Student: What is the target, and where does the binder sit on it?

Tutor: It is the UPF0250 protein CMP07_13270 from Gammaproteobacteria, or possibly one domain of it. The binder, a nanobody, is modelled across several strands, an adjoining helix and nearby loops.

Student: Here are the sequences, numbered sequentially rather than by an antibody scheme.

Target: MNIKLDTEGALEFPCRYPVKAMTHARERALDQVITAIANQGADPDRASVTVRPSRNGRFQSITVEVHAQSRTQLESVYSSLRALDVVVMTL

Starting nanobody: QLQLVESGGGLVQAGGSLRLSCTASGSEYPMGWFRQGPGKEREFVAYIASSGGTTLYADSVKGRFTISRDNAKNTLYLQMNSLKSEDTAVYYCAADVLTYSYFSAVWGKGTRVTVSS

This is the structural model for those sequences.
């Protein structure tokens, strides 16, 4: 995926953006991440989802492409993810 | 712009100790340590909440490594004890903060730790 930047190096909107989070490896973690993104209107692309478990499987990283219409919307996506108990850290 | 600078890496004998530092240009974000060994993918090591109250560790380092932070100095630490050859890696600090340019974690450039047997 190519991320478009303006002449000052800022994201250009609308854009497709790869949102990544480290979560506990729980059964509903992906569903909660997708739901949180969708609730902000950012249209998560389910076909883009990548889940990579940690070496011992207790944590995982989830990457999903979203369609972000504005910086404010993308900020709300990250705030919503950080509010999830299953999310340890956004990446 | 937020910048993260790691220090404290070096060559150490197995069983020894090192303390890594990561100085940030700001404070008040969740932070973590990650590492990348030769020929391996970057892996999670430790996490600390912005307040310092909650920590998490990878199983491979529990009981040997301690993450801490000094918010007055904007500094993250990783105390590494009982080091093993498999701990050899470049260690990166990361901050969970939104930046002007993109919406991903800010990473330092890394500090190399080599554990000789």
């Amino acid at each position: 995926m190519n991320i478009k930047l303006d002449t000052e190096g800022a994201l250009e909107f609308p854009c497709r953006y790869p949102v990544k989070a480290m979560t506990h490896a729980r059964e509903r973690a992906l569903d909660q991440v997708i739901t949180a993104i969708a609730n902000q209107g950012a249209d998560p692309d389910r076909a883009s989802v990548t889940v990579r478990p940690s070496r011992n499987g207790r944590f995982q990283s989830i990457t999903v492409e979203v369609h972000a219409q504005s910086r404010t919307q993308l900020e709300s996506v990250y705030s919503s993810l950080r509010a999830l108990d299953v999310v340890v850290m956004t990446l | 712009q937020l910048q993260l600078v790691e220090s404290g890496g070096g060559l150490v004998q197995a069983g020894g100790s090192l303390r890594l530092s990561c100085t940030a240009s700001g404070s008040e974000y969740p932070m973590g340590w990650f590492r990348q060994g030769p020929g391996k993918e970057r892996e999670f090591v430790a996490y600390i909440a912005s307040s310092g109250g909650t920590t998490l560790y990878a199983d491979s380092v529990k009981g040997r490594f301690t993450i801490s932070r000094d918010n007055a100095k904007n500094t993250l630490y990783l105390q590494m004890n009982s080091l093993k050859s498999e701990d050899t890696a470049v260690y990166y600090c990361a901050a969970d903060v939104l930046t002007y340019s993109y919406f991903s974690a800010v990473w330092g450039k890394g500090t190399r730790v080599t554990v000789s047997s």

How are the candidates compared?

Tutor: Each is made from the working design, the best so far, and compared with it. All structures, and all verdicts on binding, come from computation rather than measurement.

Student: What does Ser104→Gly do in the nanobody's CDR3 loop?

Tutor: Predicted binding is greatly improved, and this becomes the working design. Serine only grazes the target's Tyr17, Tyr78 and Leu91, and glycine grazes the latter two. Elsewhere, binder Leu56 gains contact with target His24 and a close approach between positive charges disappears, although binder Phe103 loses a backbone hydrogen bond. Glycine's flexibility may let the loop settle more comfortably.

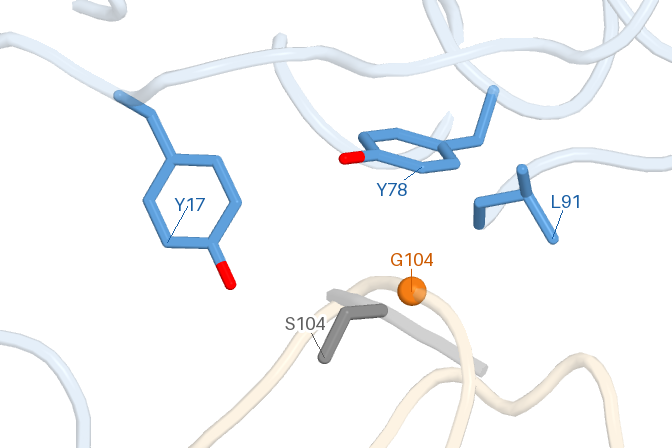
Ser104→Gly beside target Tyr17, Tyr78 and Leu91, with the old side chain gray, the new one orange and target residues blue. Throughout, dashed lines are the polar contacts of just the one model drawn; the text follows the consensus of the predictions, so the two can differ.

Student: And Tyr47→Phe, at the start of CDR2, with Phe103→His in CDR3?

Tutor: The pair sharply reduces predicted binding. Tyr47 rests on the target's Val88 and Met89, while Phe103 nestles among its Leu11, Tyr17, Arg71, Leu74, Glu75 and Tyr78. The candidate cannot be placed reliably, so its contacts are unknown. A more polar ring may suit that pocket poorly, but neither substitution can be singled out.

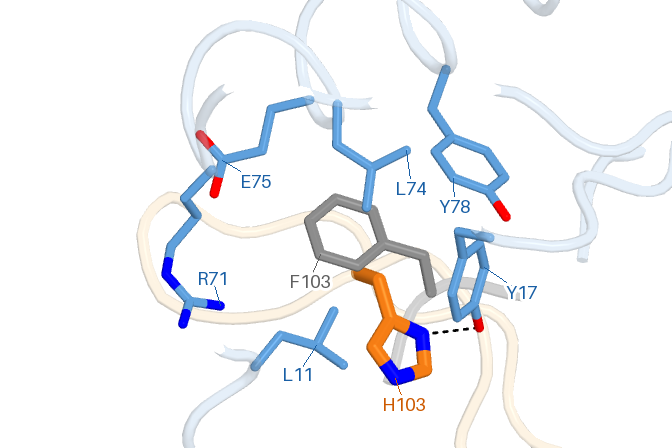
Phe103→His among target Leu11, Tyr17, Arg71, Leu74, Glu75 and Tyr78.

Student: What about Tyr102→Asp, in the same loop?

Tutor: Predicted binding is greatly reduced. Tyrosine only brushes target Tyr17, and the aspartate candidate has no dependable bound arrangement, so contacts do not explain the loss. A negative charge may be unwelcome here, or the loop may change shape.

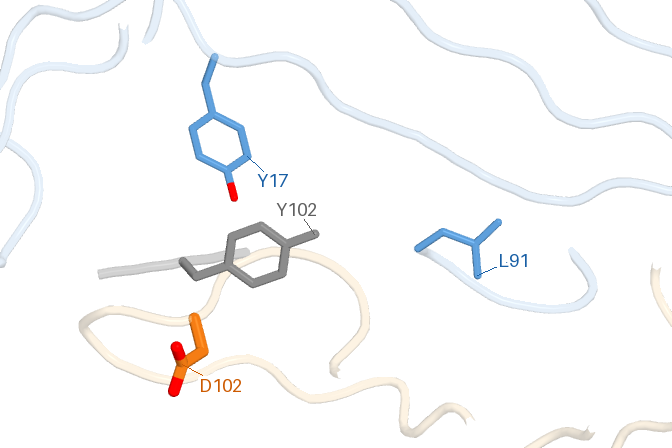
Tyr102→Asp near target Tyr17 and Leu91.

Student: How does Phe103→Tyr fare?

Tutor: It reduces predicted binding. The ring keeps most of its neighbours, trades packing against target Arg71 for a hydrogen bond, and the residue adds a backbone hydrogen bond to target Tyr78. Perhaps accommodating a hydroxyl in this largely nonpolar pocket costs more than those bonds return.

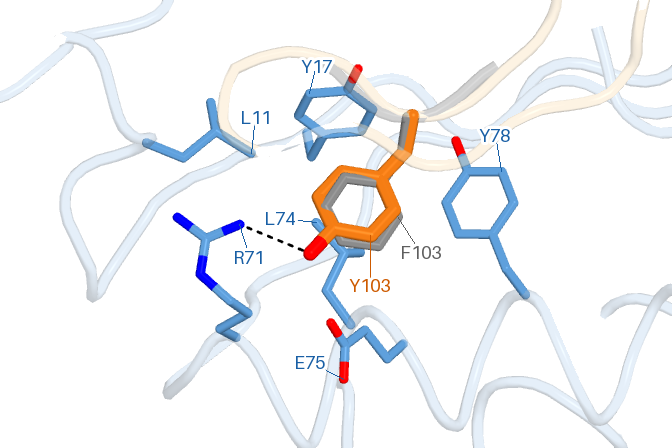
Phe103→Tyr among target Leu11, Tyr17, Arg71, Leu74, Glu75 and Tyr78.

Student: What happens with Ala105→Leu, near the end of CDR3?

Tutor: There is a large reduction in predicted binding. Alanine's methyl group lies against target Leu91, whereas leucine yields no trustworthy model of the complex. The likely reading is that a bulky, branched side chain lacks room here.

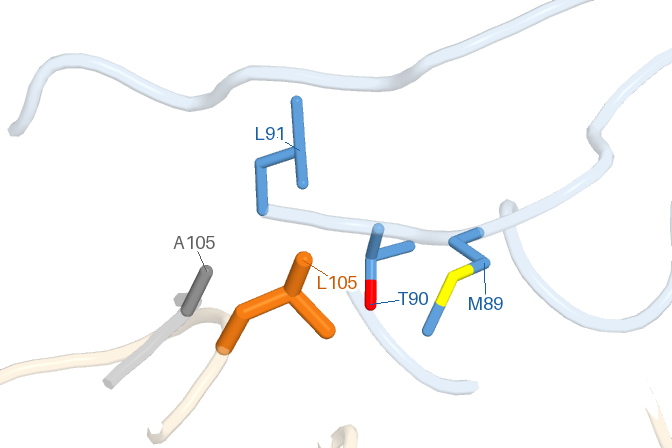
Ala105→Leu beside target Met89, Thr90 and Leu91.

Student: And Leu98→Thr, earlier in that loop?

Tutor: Predicted binding improves greatly, so threonine joins the working design. Leucine leans on Tyr78 and Arg82 of the target's helix; threonine instead hydrogen-bonds to Arg82. Binder Asp96 loses its backbone hydrogen bond to that arginine, while binder Asp59 regains contact with target Asn56. A smaller, polar side chain plausibly suits this charged neighbourhood better.

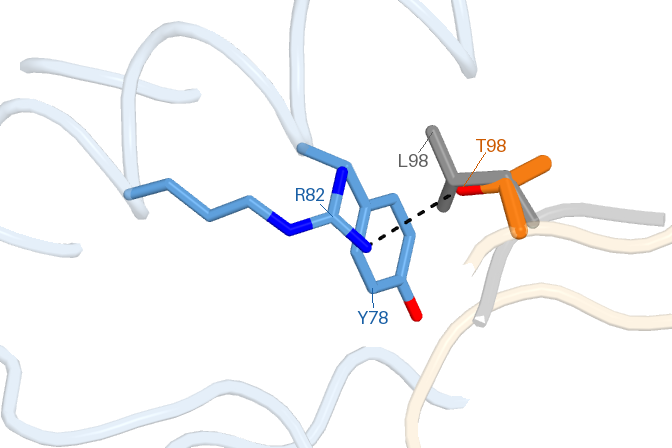
Leu98→Thr beside target Tyr78 and Arg82.

Student: What does Phe103→Asn do?

Tutor: Predicted binding is reduced severely. Phenylalanine spans the pocket between the target's Leu11, Tyr17 and helix, but with asparagine the nanobody's placement is uncertain. A short, polar amide probably cannot replace the ring's broad hydrophobic surface.

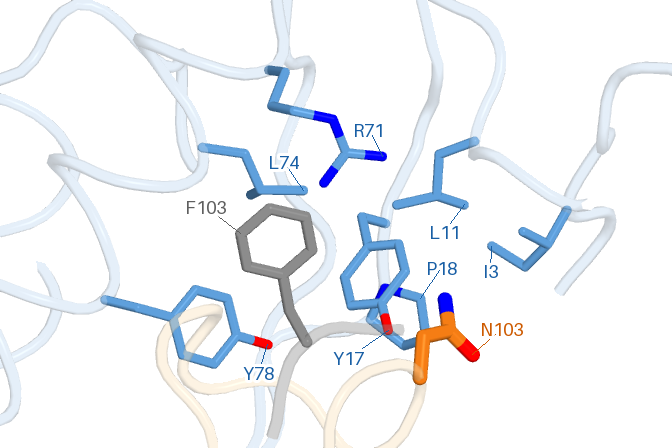
Phe103→Asn, overlaid on the earlier design's pose, near target Ile3, Leu11, Tyr17, Pro18, Arg71, Leu74 and Tyr78.

Student: How about Leu56→Tyr, on the strand leaving CDR2?

Tutor: Predicted binding is essentially unchanged, and the working design keeps leucine. Either side chain sits against the target's His24, Phe59 and Val88, although with tyrosine binder Glu41 stops packing against target Arg52. This patch seems to accept aliphatic and aromatic surfaces alike, and the larger ring finds no new partner.

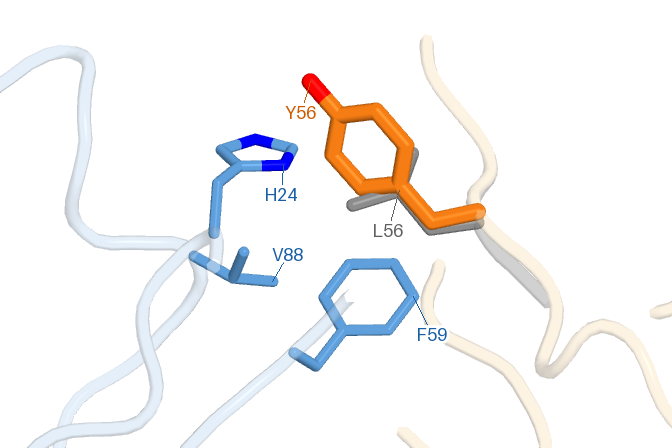
Leu56→Tyr against target His24, Phe59 and Val88.

Student: And Ala94→Leu, at the base of CDR3?

Tutor: This candidate has reduced predicted binding. Alanine hardly reaches target Met89, and leucine makes fuller contact. However, the binder's framework residue Phe34 loses its packing against target Met22 and Met89. Leucine may win its contact by crowding out a useful neighbour.

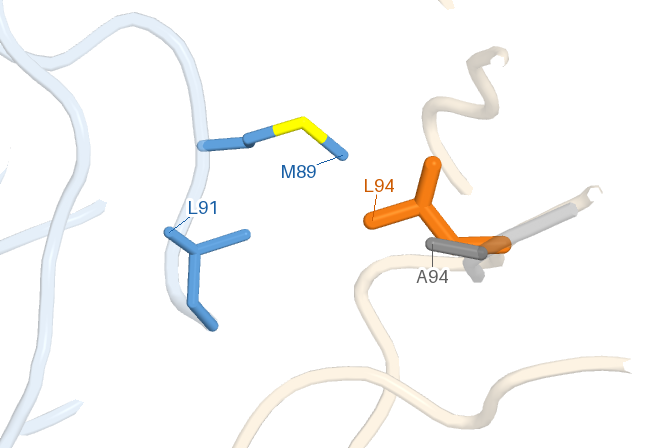
Ala94→Leu near target Met89 and Leu91.

Student: What comes of combining Thr98→Pro and Ser101→Tyr in CDR3?

Tutor: Predicted binding stays about the same, and neither is carried forward. Proline gives up threonine's hydrogen bond to target Arg82. Serine only skims the target's N-terminal loop, whereas tyrosine lies against its Glu8, Gly9 and Ala10. A gain may offset a loss, or both substitutions may matter little.

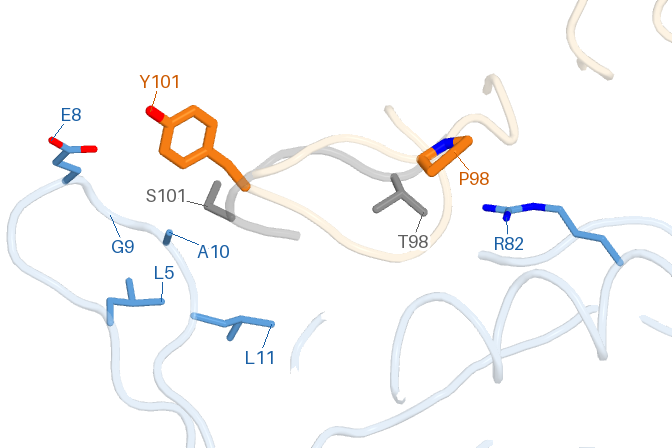
Thr98→Pro and Ser101→Tyr with target Leu5, Glu8, Gly9, Ala10, Leu11 and Arg82.

Student: What about Tyr47→Val?

Tutor: It greatly reduces predicted binding. Tyrosine covers both Val88 and Met89 on a target strand, while valine reaches only Val88. Hydrophobic character alone appears insufficient when the side chain is too short to span this surface.

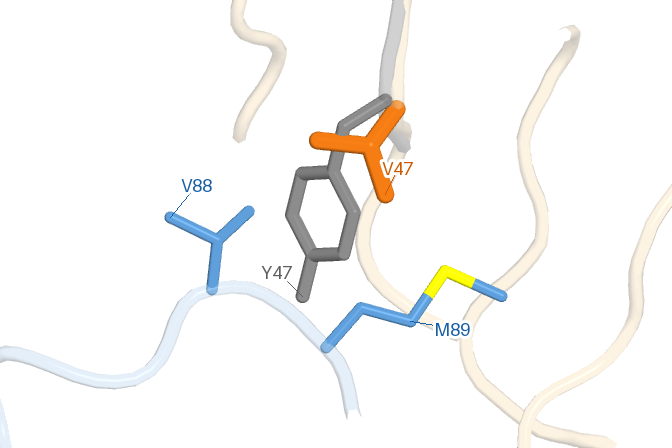
Tyr47→Val beside target Val88 and Met89.

Student: And Tyr100→Arg together with Tyr102→Arg, in the middle of CDR3?

Tutor: Predicted binding is improved, and both enter the working design. Tyr100 contacts target Ala10 and makes a backbone hydrogen bond to target Arg71. Arg100 retains these and engages more of the target's N-terminal loop: it touches Gly9, hydrogen-bonds to the backbone of Glu8 and pairs backbone to backbone with Leu11. Binder Ser101 also settles against target Leu5.

Arg102, like the tyrosine before it, only brushes target Tyr17 and Leu91. The new contacts cluster around position 100, where a long hydrogen-bond donor could suit exposed backbone carbonyls, but the credit belongs to the pair.

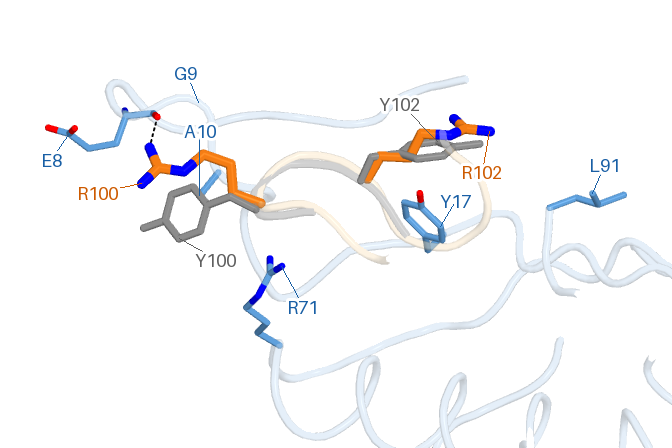
Tyr100→Arg and Tyr102→Arg with target Glu8, Gly9, Ala10, Tyr17, Arg71 and Leu91.

Student: How do Thr98→Leu and Arg100→Ser fare together?

Tutor: They reduce predicted binding. Leucine exchanges the hydrogen bond to target Arg82 for packing against it and Tyr78. Serine preserves the backbone bonds to target Leu11 and Arg71 but no longer reaches Glu8 or Gly9. This agrees with the earlier preference for threonine over leucine, though serine's share cannot be separated.

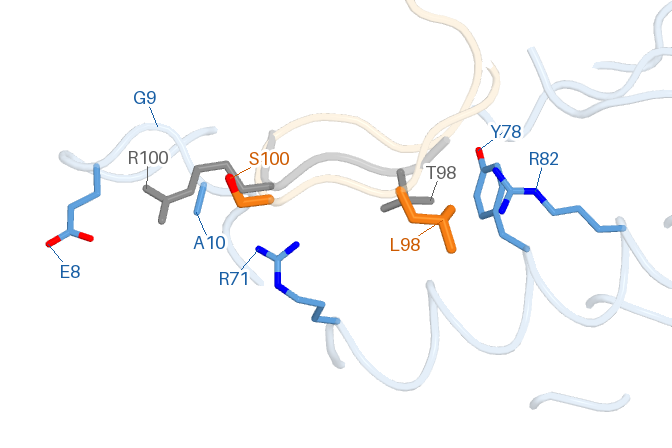
Thr98→Leu and Arg100→Ser with target Glu8, Gly9, Ala10, Arg71, Tyr78 and Arg82.

Student: What does Asp96→Leu do, early in CDR3?

Tutor: Predicted binding is much reduced. Aspartate forms a salt bridge with target Arg82 and hydrogen-bonds to both the backbone and side chain of target Thr90. Leucine can do none of this and keeps only the contact with target Met89. The nanobody shifts, and its Glu43 loses a salt bridge to target Arg55, suggesting that the carboxylate helps position the whole binder.

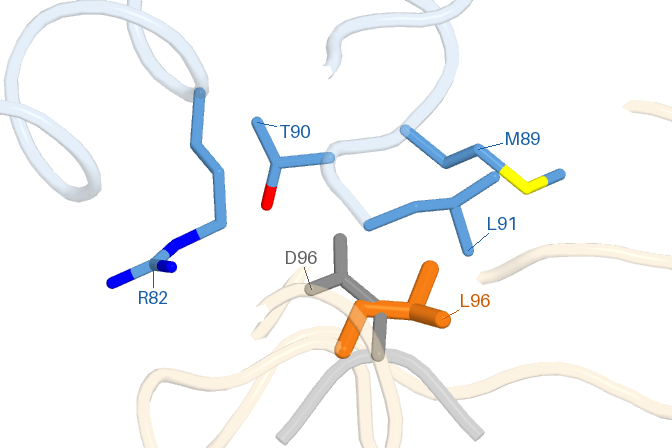
Asp96→Leu beside target Arg82, Met89, Thr90 and Leu91.

Student: And Phe103→Arg?

Tutor: The reduction in predicted binding is large. Arginine retains packing and a backbone hydrogen bond with target Tyr17, but loses the target's Leu11 and all the ring's helix contacts. A flexible, charged chain seems a poor filling for this pocket, even with target Glu75 nearby.

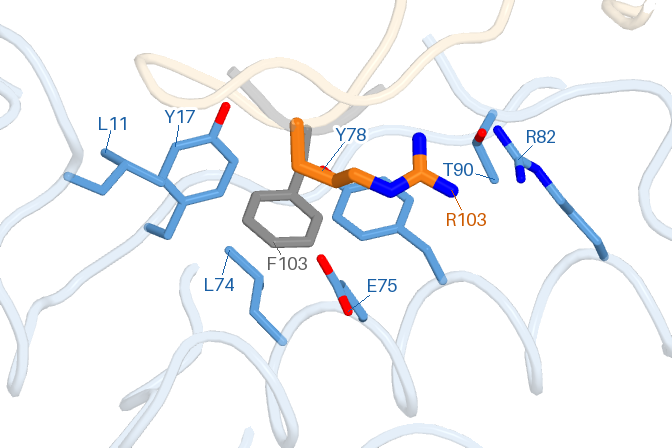
Phe103→Arg with target Leu11, Tyr17, Leu74, Glu75, Tyr78, Arg82 and Thr90.

Student: What happens with Tyr47→Ile?

Tutor: Predicted binding is reduced. Isoleucine keeps tyrosine's contacts with target Val88 and Met89 and adds Met22, while binder Leu56 loses touch with target His24. Its longer reach may be why it costs less than valine. The contacts do not clearly explain tyrosine's advantage, though a flat ring may fit better.

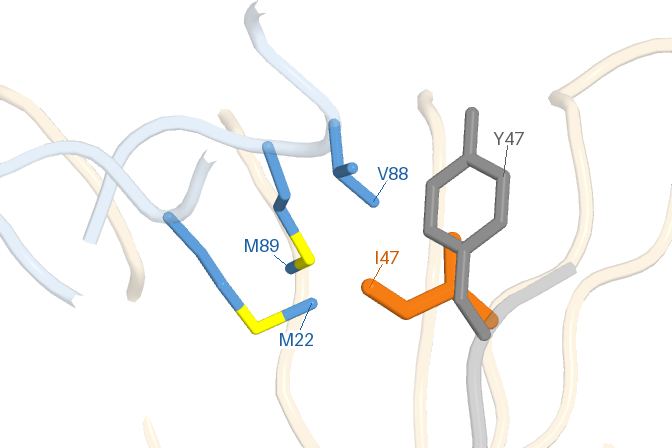
Tyr47→Ile beside target Met22, Val88 and Met89.

Student: Which design comes out best overall?

Tutor: The one carrying Leu98→Thr, Tyr100→Arg, Tyr102→Arg and Ser104→Gly. Its predicted binding is greatly improved over the start, and its interface is modelled with confidence.

Its sequence is: QLQLVESGGGLVQAGGSLRLSCTASGSEYPMGWFRQGPGKEREFVAYIASSGGTTLYADSVKGRFTISRDNAKNTLYLQMNSLKSEDTAVYYCAADVTTRSRFGAVWGKGTRVTVSS

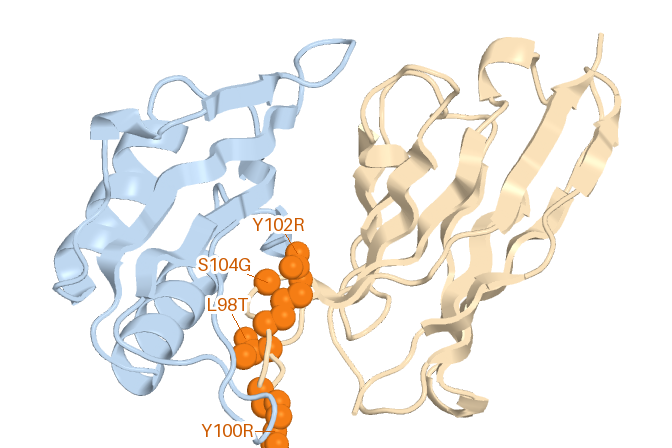
The whole final complex, with the target pale blue, the binder pale orange and side chains that differ from the start as orange spheres.

Student: So what does this target want from a binder?

Tutor: The predictions favor two anchors in CDR3: Phe103, a plain aromatic ring in the pocket beside the target's helix, and Asp96, a carboxylate linking target Arg82 and Thr90. Against the target's strands, they favor Tyr47 within a broad hydrophobic surface that includes the binder's Phe34, Phe44 and either leucine or tyrosine at 56. At the rim, binder Glu41, Glu43 and Asp59 form modelled salt bridges with target Arg52, Arg55 and Arg58, though no substitution tests them.

Around the anchors, the predictions prefer glycine at 104, threonine over leucine at 98, arginines at 100 and 102 taken together, and small alanines at 94 and 105. They disfavor polar or charged replacements at 103, leucine at 94, 96 or 105, aspartate at 102, and valine or isoleucine at 47.